The target was venom toxin OcyC11-like isoform X1 from Amphibalanus amphitrite.

Target sequence: MAAHRCCTGPLPLLLLGLLLSWVPLCHGAAWTRPATVHPGREGECYVSEDDVDVPGGIYLKPGQDYYRSPAACEVFKCRESSRGLELSFSSCGVLIPSEGCTLVSDDSVNYPHCCPEIRCTGSRRC

Starting nanobody, numbered sequentially along the chain: DVQLVESGGGLVQPGGSLRLSCAASESFLSRYNMAWYRQGPGEQRELVAVILIDGSTQYADSVKGRFTISRDNAKNMVYLLMSNLRPEDTAVYYCNRYAGRPWGQGTQVTVSS

In silico complex, binder last:
């Protein structure tokens, strides 16, 4: 994936002593909420069928992660906190390629490594 | 299970308008970035528009200024309002969460005189 990164600007270092950060920050949808807990499975996070492609949903034990690859580059995490059992969700930052650029991704790995990256062919610096 | 159902497609003349709808469960739309994609005949599926959790929107260059994505969390609907339609907008349109799979059946939009 590094060979497919696009860089900002033609000069990464300015003679005026200003440093530019090239660390791109991609923010996907992410949230944490109190877990839905079903009777008889009080110690587990319920993740609904609406959230995953599993009939009836799934149940996660505390400390358990559920990666949705290859169906989606997303992860659900079940954790205990001082406020009780919590379910969290993370996904990739939104990228829409401009003219001369495409999205590339690797569906065979788990979040965050499956997240799309922009590859551009015009004025490449990568 | 069917999570997302697209509708509102049809045949329209160039310059016309259509509103596509995407119905989802109540707990679905407010927690995810939602997107419309399209696939024309013999073409790869392309991203058209995204509405983020915070309500902000992003568009492919080919549709900026003509298409508007929106969301109604109370009705659990995502919409794509398409204006000033062109023959090259002819495609099957799909609604899904950003970078999500699998795809639904989609809704056909055909723009021809």
């Amino acid at each position: 994936m590094a060979a497919h990164r696009c860089c900002t600007g033609p000069l990464p270092l300015l003679l005026l002593g200003l440093l530019l950060s090239w660390v791109p920050l991609c923010h996907g949808a992410a949230w944490t909420r109190p877990a839905t807990v079903h009777p008889g499975r009080e110690g587990e996070c319920y993740v609904s069928e609406d959230d995953v492609d599993v009939p009836g949903g799934i149940y996660l034990k505390p400390g358990q992660d559920y990666y949705r690859s290859p169906a989606a580059c997303e992860v659900f995490k079940c954790r205990e906190s001082s406020r009780g059992l919590e379910l969290s969700f993370s996904s990739c930052g939104v990228l829409i390629p401009s003219e001369g650029c495409t999205l590339v991704s690797d569906d065979s790995v788990n979040y965050p490594h499956c997240c799309p990256e922009i590859r551009c062919t015009g004025s490449r610096r990568c | 299970d069917v999570q997302l159902v697209e509708s509102g497609g049809g045949l329209v003349q160039p310059g016309g308008s259509l509103r596509l709808s995407c119905a989802a469960s109540e707990s679905f739309l407010s927690r995810y970035n939602m997107a419309w994609y399209r696939q024309g005949p013999g073409e790869q599926r392309e991203l058209v528009a995204v509405i983020l959790i915070d309500g902000s929107t992003q568009y492919a260059d080919s549709v900026k200024g003509r298409f508007t994505i929106s969301r109604d969390n109370a009705k659990n609907m995502v919409y794509l309002l398409m204006s000033n339609l062109r023959p090259e907008d002819t495609a099957v349109y799909y609604c899904n969460r950003y970078a999500g799979r699998p795809w639904g059946q989609g809704t056909q939009v055909t723009v021809s005189s």

However plausible, the structures and binding effects described here were computed, not measured.

## Variant 1: Tyr59 and Arg97

The binder received methionine in place of Tyr59 (CDR2) and lysine in place of Arg97 (CDR3). Tyr59 had grazed target Ile96, while Arg97 had formed a salt bridge with target Glu74 and a hydrogen bond to the Asp51 backbone, near the like-charged Arg68. The variant ranked far lower than the starting design and could not be placed reliably on the target. Lysine may have been unable to reproduce arginine's spread of polar contacts, but the two mutations were not separated.

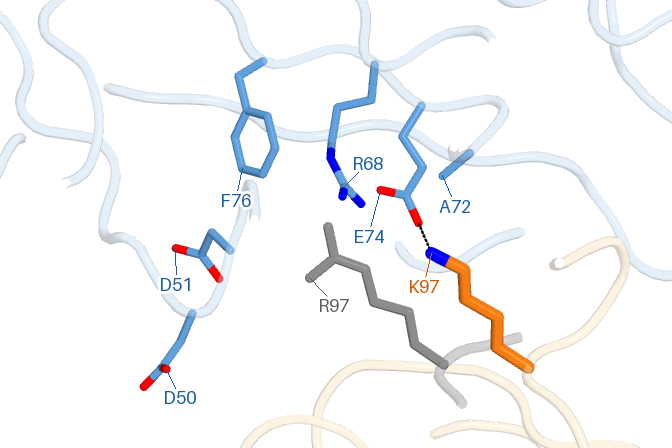
Lysine (orange) in place of Arg97 (gray), with target residues including Asp51, Arg68 and Glu74 in blue. Throughout, dashed lines are the polar contacts of just the one model drawn; the text follows the consensus of the predictions, so the two can differ.

## Variant 2: Tyr32 and Asn33

CDR1 carried histidine in place of Tyr32 and valine in place of Asn33. Tyr32 had hydrogen-bonded to target Asp51 and rested against Phe89, and Asn33 had touched target Ala29 and Val94. Predicted affinity decreased, and the starting sequence remained the working design. The binding mode was uncertain, and either mutation could have been responsible.

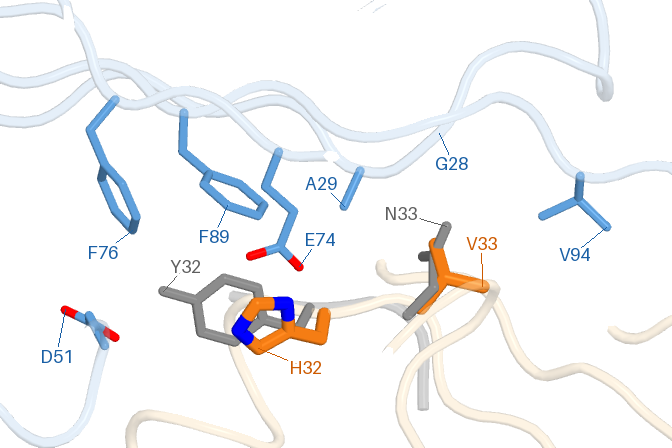
Histidine in place of Tyr32 and valine in place of Asn33, with target Ala29, Asp51, Phe89 and Val94.

## Variant 3: Gly100

Histidine was introduced in place of Gly100, a CDR3 residue in marginal contact with target Ala71 and Ala72. The ranking was essentially unchanged, and glycine was retained. The histidine formed a hydrogen bond to target Asp53, whose benefit may have been offset by the cost of removing water from both groups.

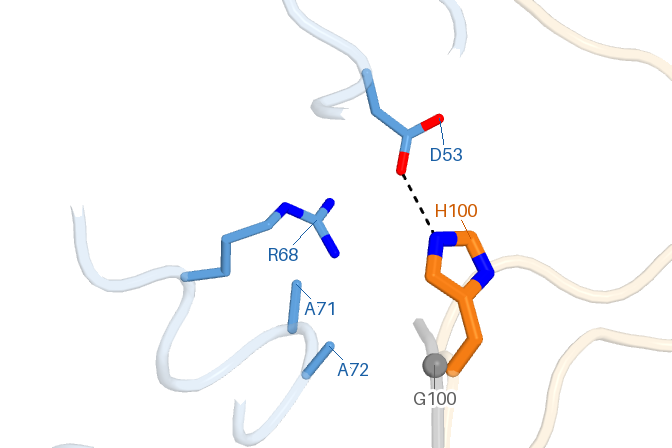
Histidine in place of Gly100, with target Asp53, Arg68, Ala71 and Ala72.

## Variant 4: Ala99

This variant had leucine in place of Ala99 in CDR3, where the methyl group had only brushed target Ala71, Ala72 and Cys73. The modelled interface improved, and the mutation entered the working design. Leucine reached target Pro116, probably burying nonpolar surface that alanine was too short to cover.

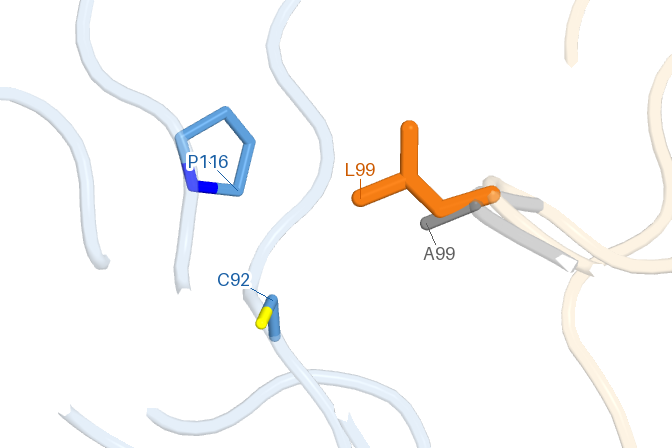
Leucine in place of Ala99, with target Cys92 and Pro116.

## Variant 5: Ile53

Methionine was tested in place of Ile53, a CDR2 residue lying against target Ala29. Predicted affinity held steady, and the mutation was not adopted. Methionine made the same contact, suggesting that the small target side chain offered little extra surface to a longer partner.

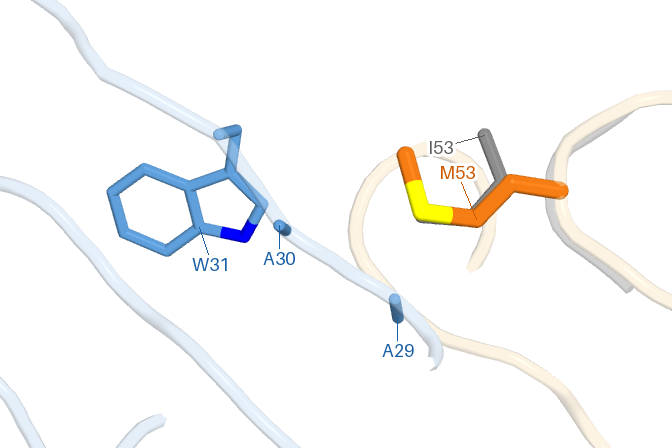
Methionine in place of Ile53, with target Ala29, Ala30 and Trp31.

## Variant 6: Tyr98

CDR3 received threonine in place of Tyr98, which had leaned against target Val94 and hydrogen-bonded to the Leu95 backbone. The variant ranked lower than the working design and was dropped.

Threonine kept the Val94 contact but not the hydrogen bond, presumably because its hydroxyl could not reach as far. Elsewhere, binder Gln58 lost contact with target Ile96. New contacts from binder Leu99 to target Cys92, and from the binder Arg101 backbone to target Arg68, did not compensate.

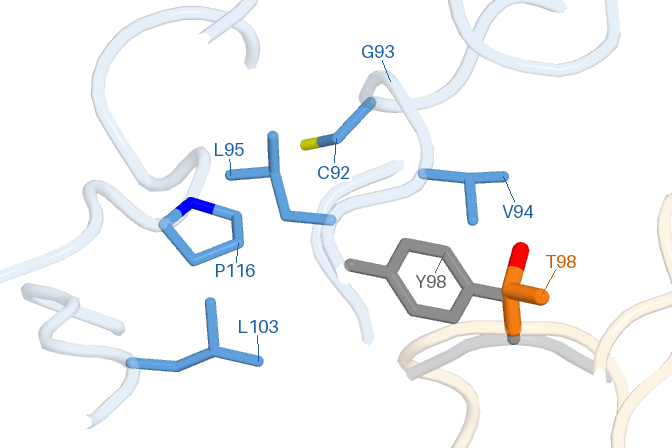
Threonine in place of Tyr98, with target Cys92, Gly93, Val94 and Leu95.

## Variant 7: Leu99

Valine was put in place of Leu99, the CDR3 residue touching target Pro116. Predicted affinity decreased sharply, so leucine stayed. No dependable binding arrangement emerged. Valine is shorter and branches next to the backbone, so it may have both fallen short of Pro116 and strained the loop.

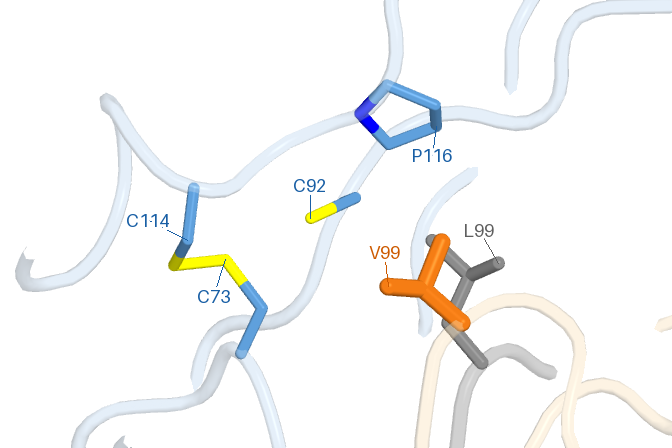
Valine in place of Leu99, with target Cys73, Cys92, Cys114 and Pro116.

## Variant 8: Asn33

The mutation was methionine in place of Asn33, the CDR1 residue adjoining target Ala29 and Val94. The modelled interface deteriorated, and asparagine was kept.

Methionine preserved both contacts and added target Gly28, while binder Leu99 gained target Cys92. However, binder Ser25 and Phe28 lost their contacts with target Asp50, and binder Arg97 lost its hydrogen bond to the target Asp51 backbone. The larger side chain may have shifted the nanobody away from this acidic patch.

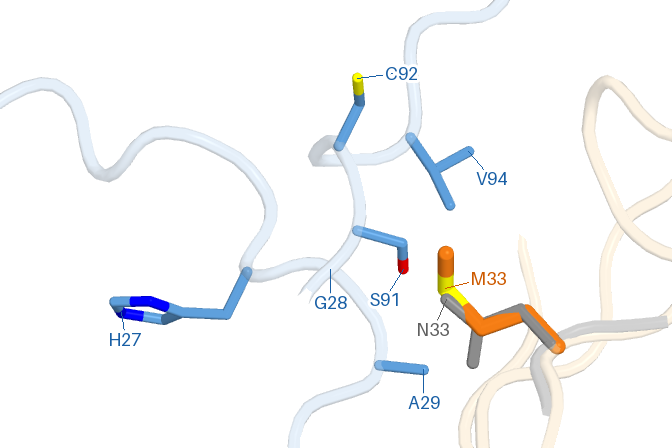
Methionine in place of Asn33, with target Gly28, Ala29 and Val94.

## Variant 9: Gln58 and Leu99

Leucine in place of Gln58 (CDR2) was combined with alanine in place of Leu99 (CDR3). Gln58 had touched target Val94 and Ile96, and Leu99 had touched target Pro116. The pair ranked about level with the working design and was not carried forward.

Leu58 met the same residues as glutamine, whereas Ala99 returned to faint contacts with target Ala71, Ala72 and Cys73. Since Leu99 had earlier outranked alanine, a more hydrophobic residue 58 may have offset its removal, although that mutation was not tested alone.

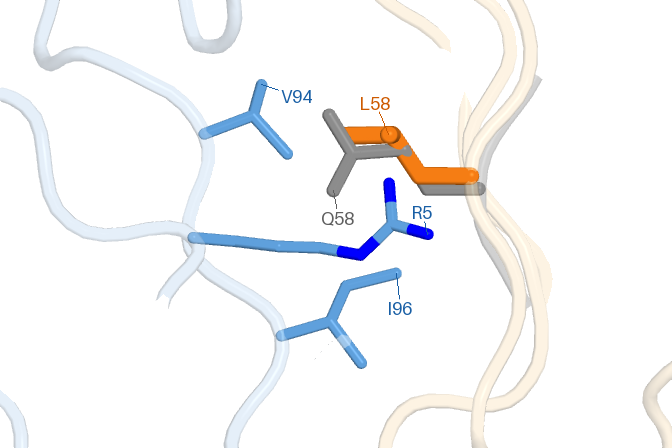
Leucine in place of Gln58, with target Arg5, Val94 and Ile96.

## Variant 10: Leu52 and Gly100

The binder carried alanine in place of Leu52 (CDR2) and serine in place of Gly100 (CDR3). Leu52 had rested on target Val94, and Gly100 had skimmed target Ala71 and Ala72. Predicted affinity increased, and both mutations joined the working design.

Ala52 made no persistent target contact, but Ser100 hydrogen-bonded to target Arg68, and binder Tyr32 gained packing against target Asp51 and Phe76. The small hydroxyl side chain may have suited Arg68, or reduced bulk in CDR2 may have let CDR1 settle closer. Neither mutation could be credited individually.

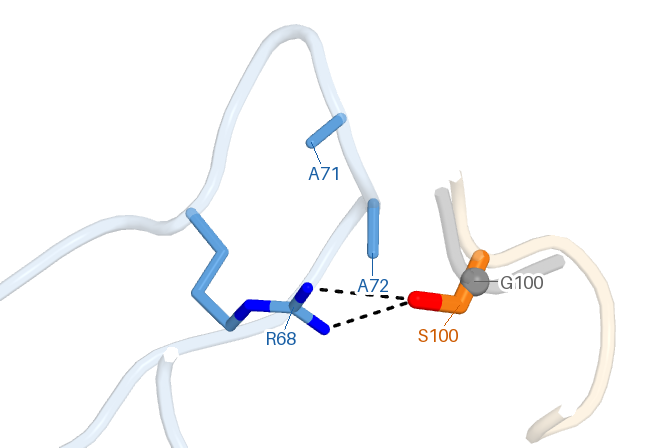
Serine in place of Gly100, with target Arg68, Ala71 and Ala72.

## Variant 11: Arg101

Glutamate in place of Arg101 reversed a charge in CDR3. The arginine had formed a salt bridge with target Asp107, hydrogen-bonded to the Pro70 backbone, and engaged Ala71 through packing and a backbone-to-backbone hydrogen bond. Predicted affinity hardly moved, and arginine was retained.

Glutamate kept both Ala71 interactions and gained a hydrogen bond from its backbone to target Arg68. The Pro70 and Asp107 contacts disappeared, as did packing of binder Tyr32 against target Asp51. This position probably depended more on its backbone than on its charge.

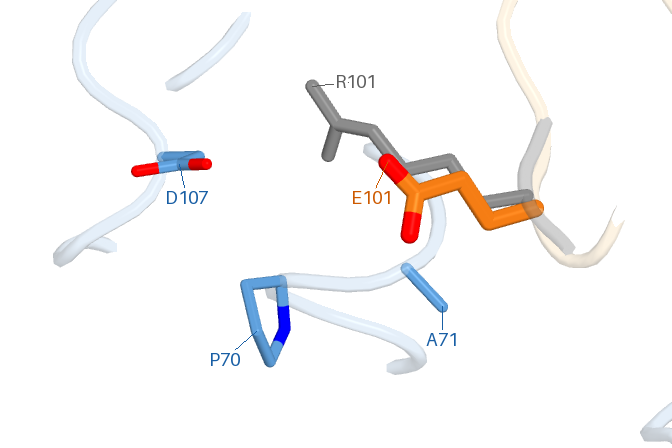
Glutamate in place of Arg101, with target Pro70, Ala71 and Asp107.

## Variant 12: Ile53

Threonine was introduced in place of Ile53, the CDR2 neighbour of target Ala29. The variant ranked about the same, leaving the working design as it was. Threonine scarcely reached Ala29, and packing was lost between binder Arg31 and target Arg33, and between binder Tyr32 and target Asp51 and Phe76. Together with the methionine result, this suggested that side chain 53 contributed little.

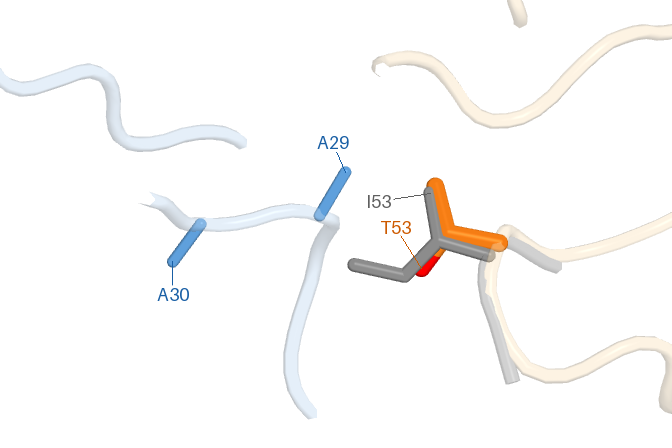
Threonine in place of Ile53, with target Ala29 and Ala30.

## Variant 13: Val50

CDR2 received isoleucine in place of Val50, which had sat against target Val94 and Ile96. The modelled interface was neither appreciably better nor worse, and valine stayed. Isoleucine touched the same pair, so valine may already have covered this hydrophobic surface adequately.

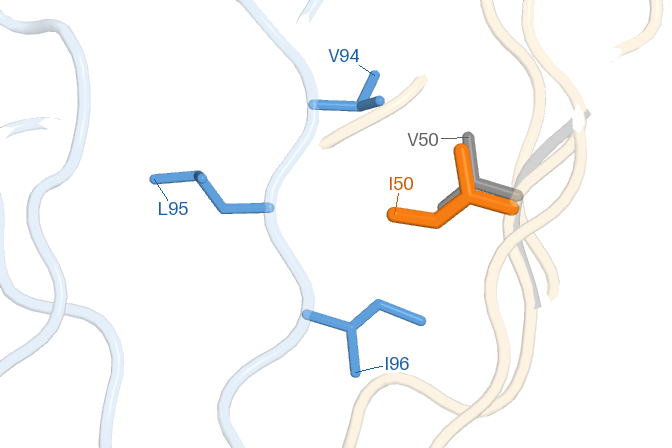
Isoleucine in place of Val50, with target Val94, Leu95 and Ile96.

## Variant 14: Met34

Isoleucine was tested in place of Met34, a CDR1 residue without sustained target contact. The variant ranked higher and became the working design.

Isoleucine made no lasting contact either, but binder Ser30 gained side-chain and backbone hydrogen bonds to target Arg33. This position usually faces the nanobody core, so the branched side chain may have acted indirectly by adjusting how CDR1 was presented.

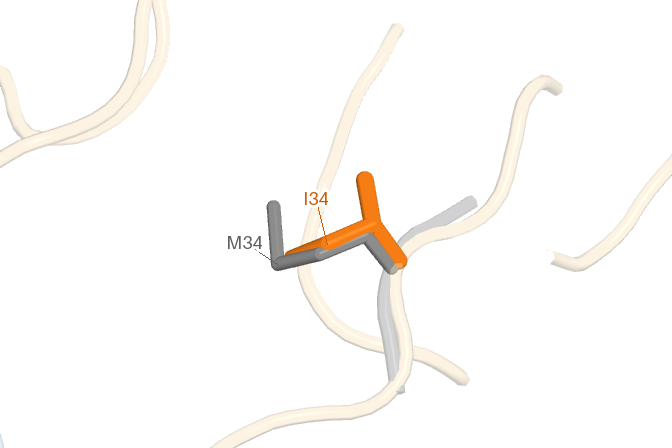
Isoleucine in place of Met34, with no target residue near enough to be shown.

## Variant 15: Tyr98 and Ser100

CDR3 carried glutamine in place of Tyr98 and arginine in place of Ser100. Tyr98 had engaged target Val94 and the Leu95 backbone, and Ser100 had hydrogen-bonded to target Arg68. The modelled interface deteriorated markedly, and both mutations were discarded.

Gln98 only grazed target Cys92, Gly93 and Val94. Arg100 formed a salt bridge with target Asp53 and touched Ala72, but brought positive charge close to Arg68. Binder Phe28 also lost target Asp50, and binder Ser30 lost its bonds to target Arg33. Removal of the tyrosine, charge repulsion or both could have accounted for the result.

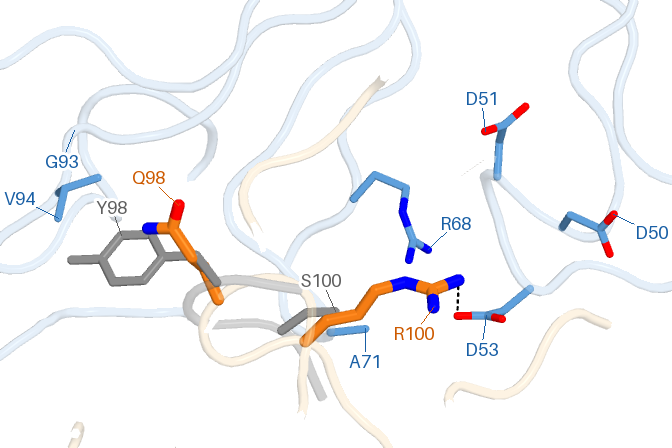
Glutamine in place of Tyr98 and arginine in place of Ser100, with target Asp53, Arg68, Gly93 and Val94.

## Variant 16: Pro102

Tyrosine was put in place of Pro102, a CDR3 residue in glancing contact with target Asp53. A large decrease in predicted affinity followed, and proline was kept.

The tyrosine merely brushed target Ala71, while binder Gln3 lost contact with target Asp50 and binder Ser30 lost its bonds to target Arg33. The local contacts did not explain so large an effect. Proline's rigid backbone may have been holding CDR3 in shape.

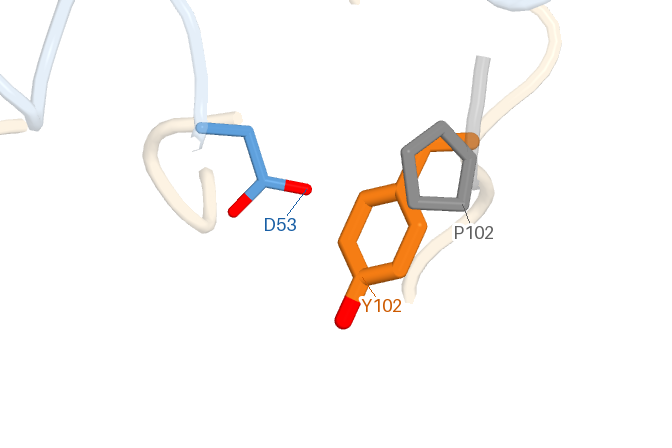
Tyrosine in place of Pro102, with target Asp53.

## Variant 17: Arg97 and Tyr98

Threonine in place of Arg97 was paired with arginine in place of Tyr98 in CDR3. Arg97 had engaged target Glu74 and the Asp51 backbone, and Tyr98 had engaged target Val94 and the Leu95 backbone. This variant ranked much lower and was set aside. Its position on the target was too uncertain to assign contacts. The result agreed with earlier losses involving these residues, without showing which mutation mattered more.

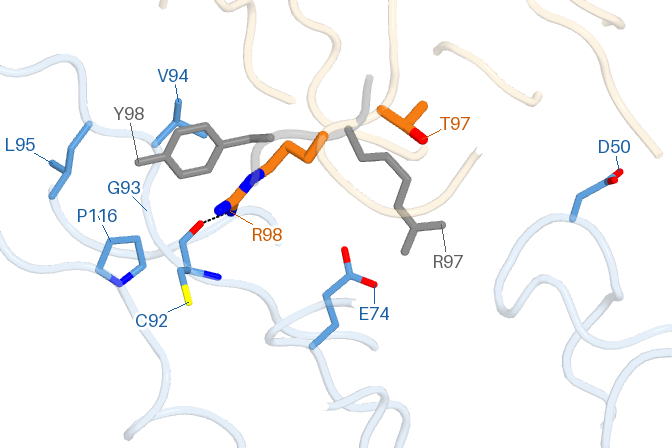
Threonine in place of Arg97 and arginine in place of Tyr98, with target Asp50, Glu74, Val94 and Leu95.

## Final design

The best design was variant 14, which ranked far higher than the start and had a confidently predicted interface. It carried isoleucine in place of Met34, alanine in place of Leu52, leucine in place of Ala99 and serine in place of Gly100.

Final sequence: DVQLVESGGGLVQPGGSLRLSCAASESFLSRYNIAWYRQGPGEQRELVAVIAIDGSTQYADSVKGRFTISRDNAKNMVYLLMSNLRPEDTAVYYCNRYLSRPWGQGTQVTVSS

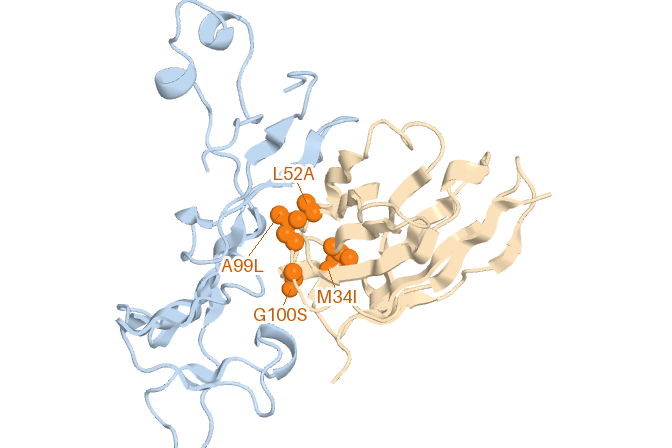
The final complex, with the target in pale blue, the binder in pale orange and the side chains that differ from the start as orange spheres.

## What the predictions favored

The predictions favored a CDR3 that matched both polar and hydrophobic parts of the target. This meant arginine at 97 for target Glu74 and the Asp51 backbone, tyrosine at 98 for target Val94 and the Leu95 backbone, and leucine at 99 for target Leu103 and Pro116. The evidence for Arg97 came only from paired mutations. Likewise, a small polar serine at 100, facing target Arg68, was favored in combination with alanine at 52.

In the preferred CDR1, binder Arg31 and Tyr32 supplied a positive charge and a hydroxyl for target Asp51 while lying against the target's aromatic Trp31, Phe76 and Phe89. Binder Ser30 bonded to target Arg33, apparently helped by isoleucine at 34. Binder Leu47, Val50 and Gln58 together covered the hydrophobic target residues Val94 and Ile96. Positions 50, 53 and 101 tolerated the substitutions tried, without gain.

The predictions disfavored replacing binder Tyr98, and also valine at 99, methionine at 33 and tyrosine in place of Pro102. Positive charge at 100 remained suspect but was not isolated. Added contacts alone did not ensure a higher rank, and variants that lost contacts with target Asp50 consistently ranked lower.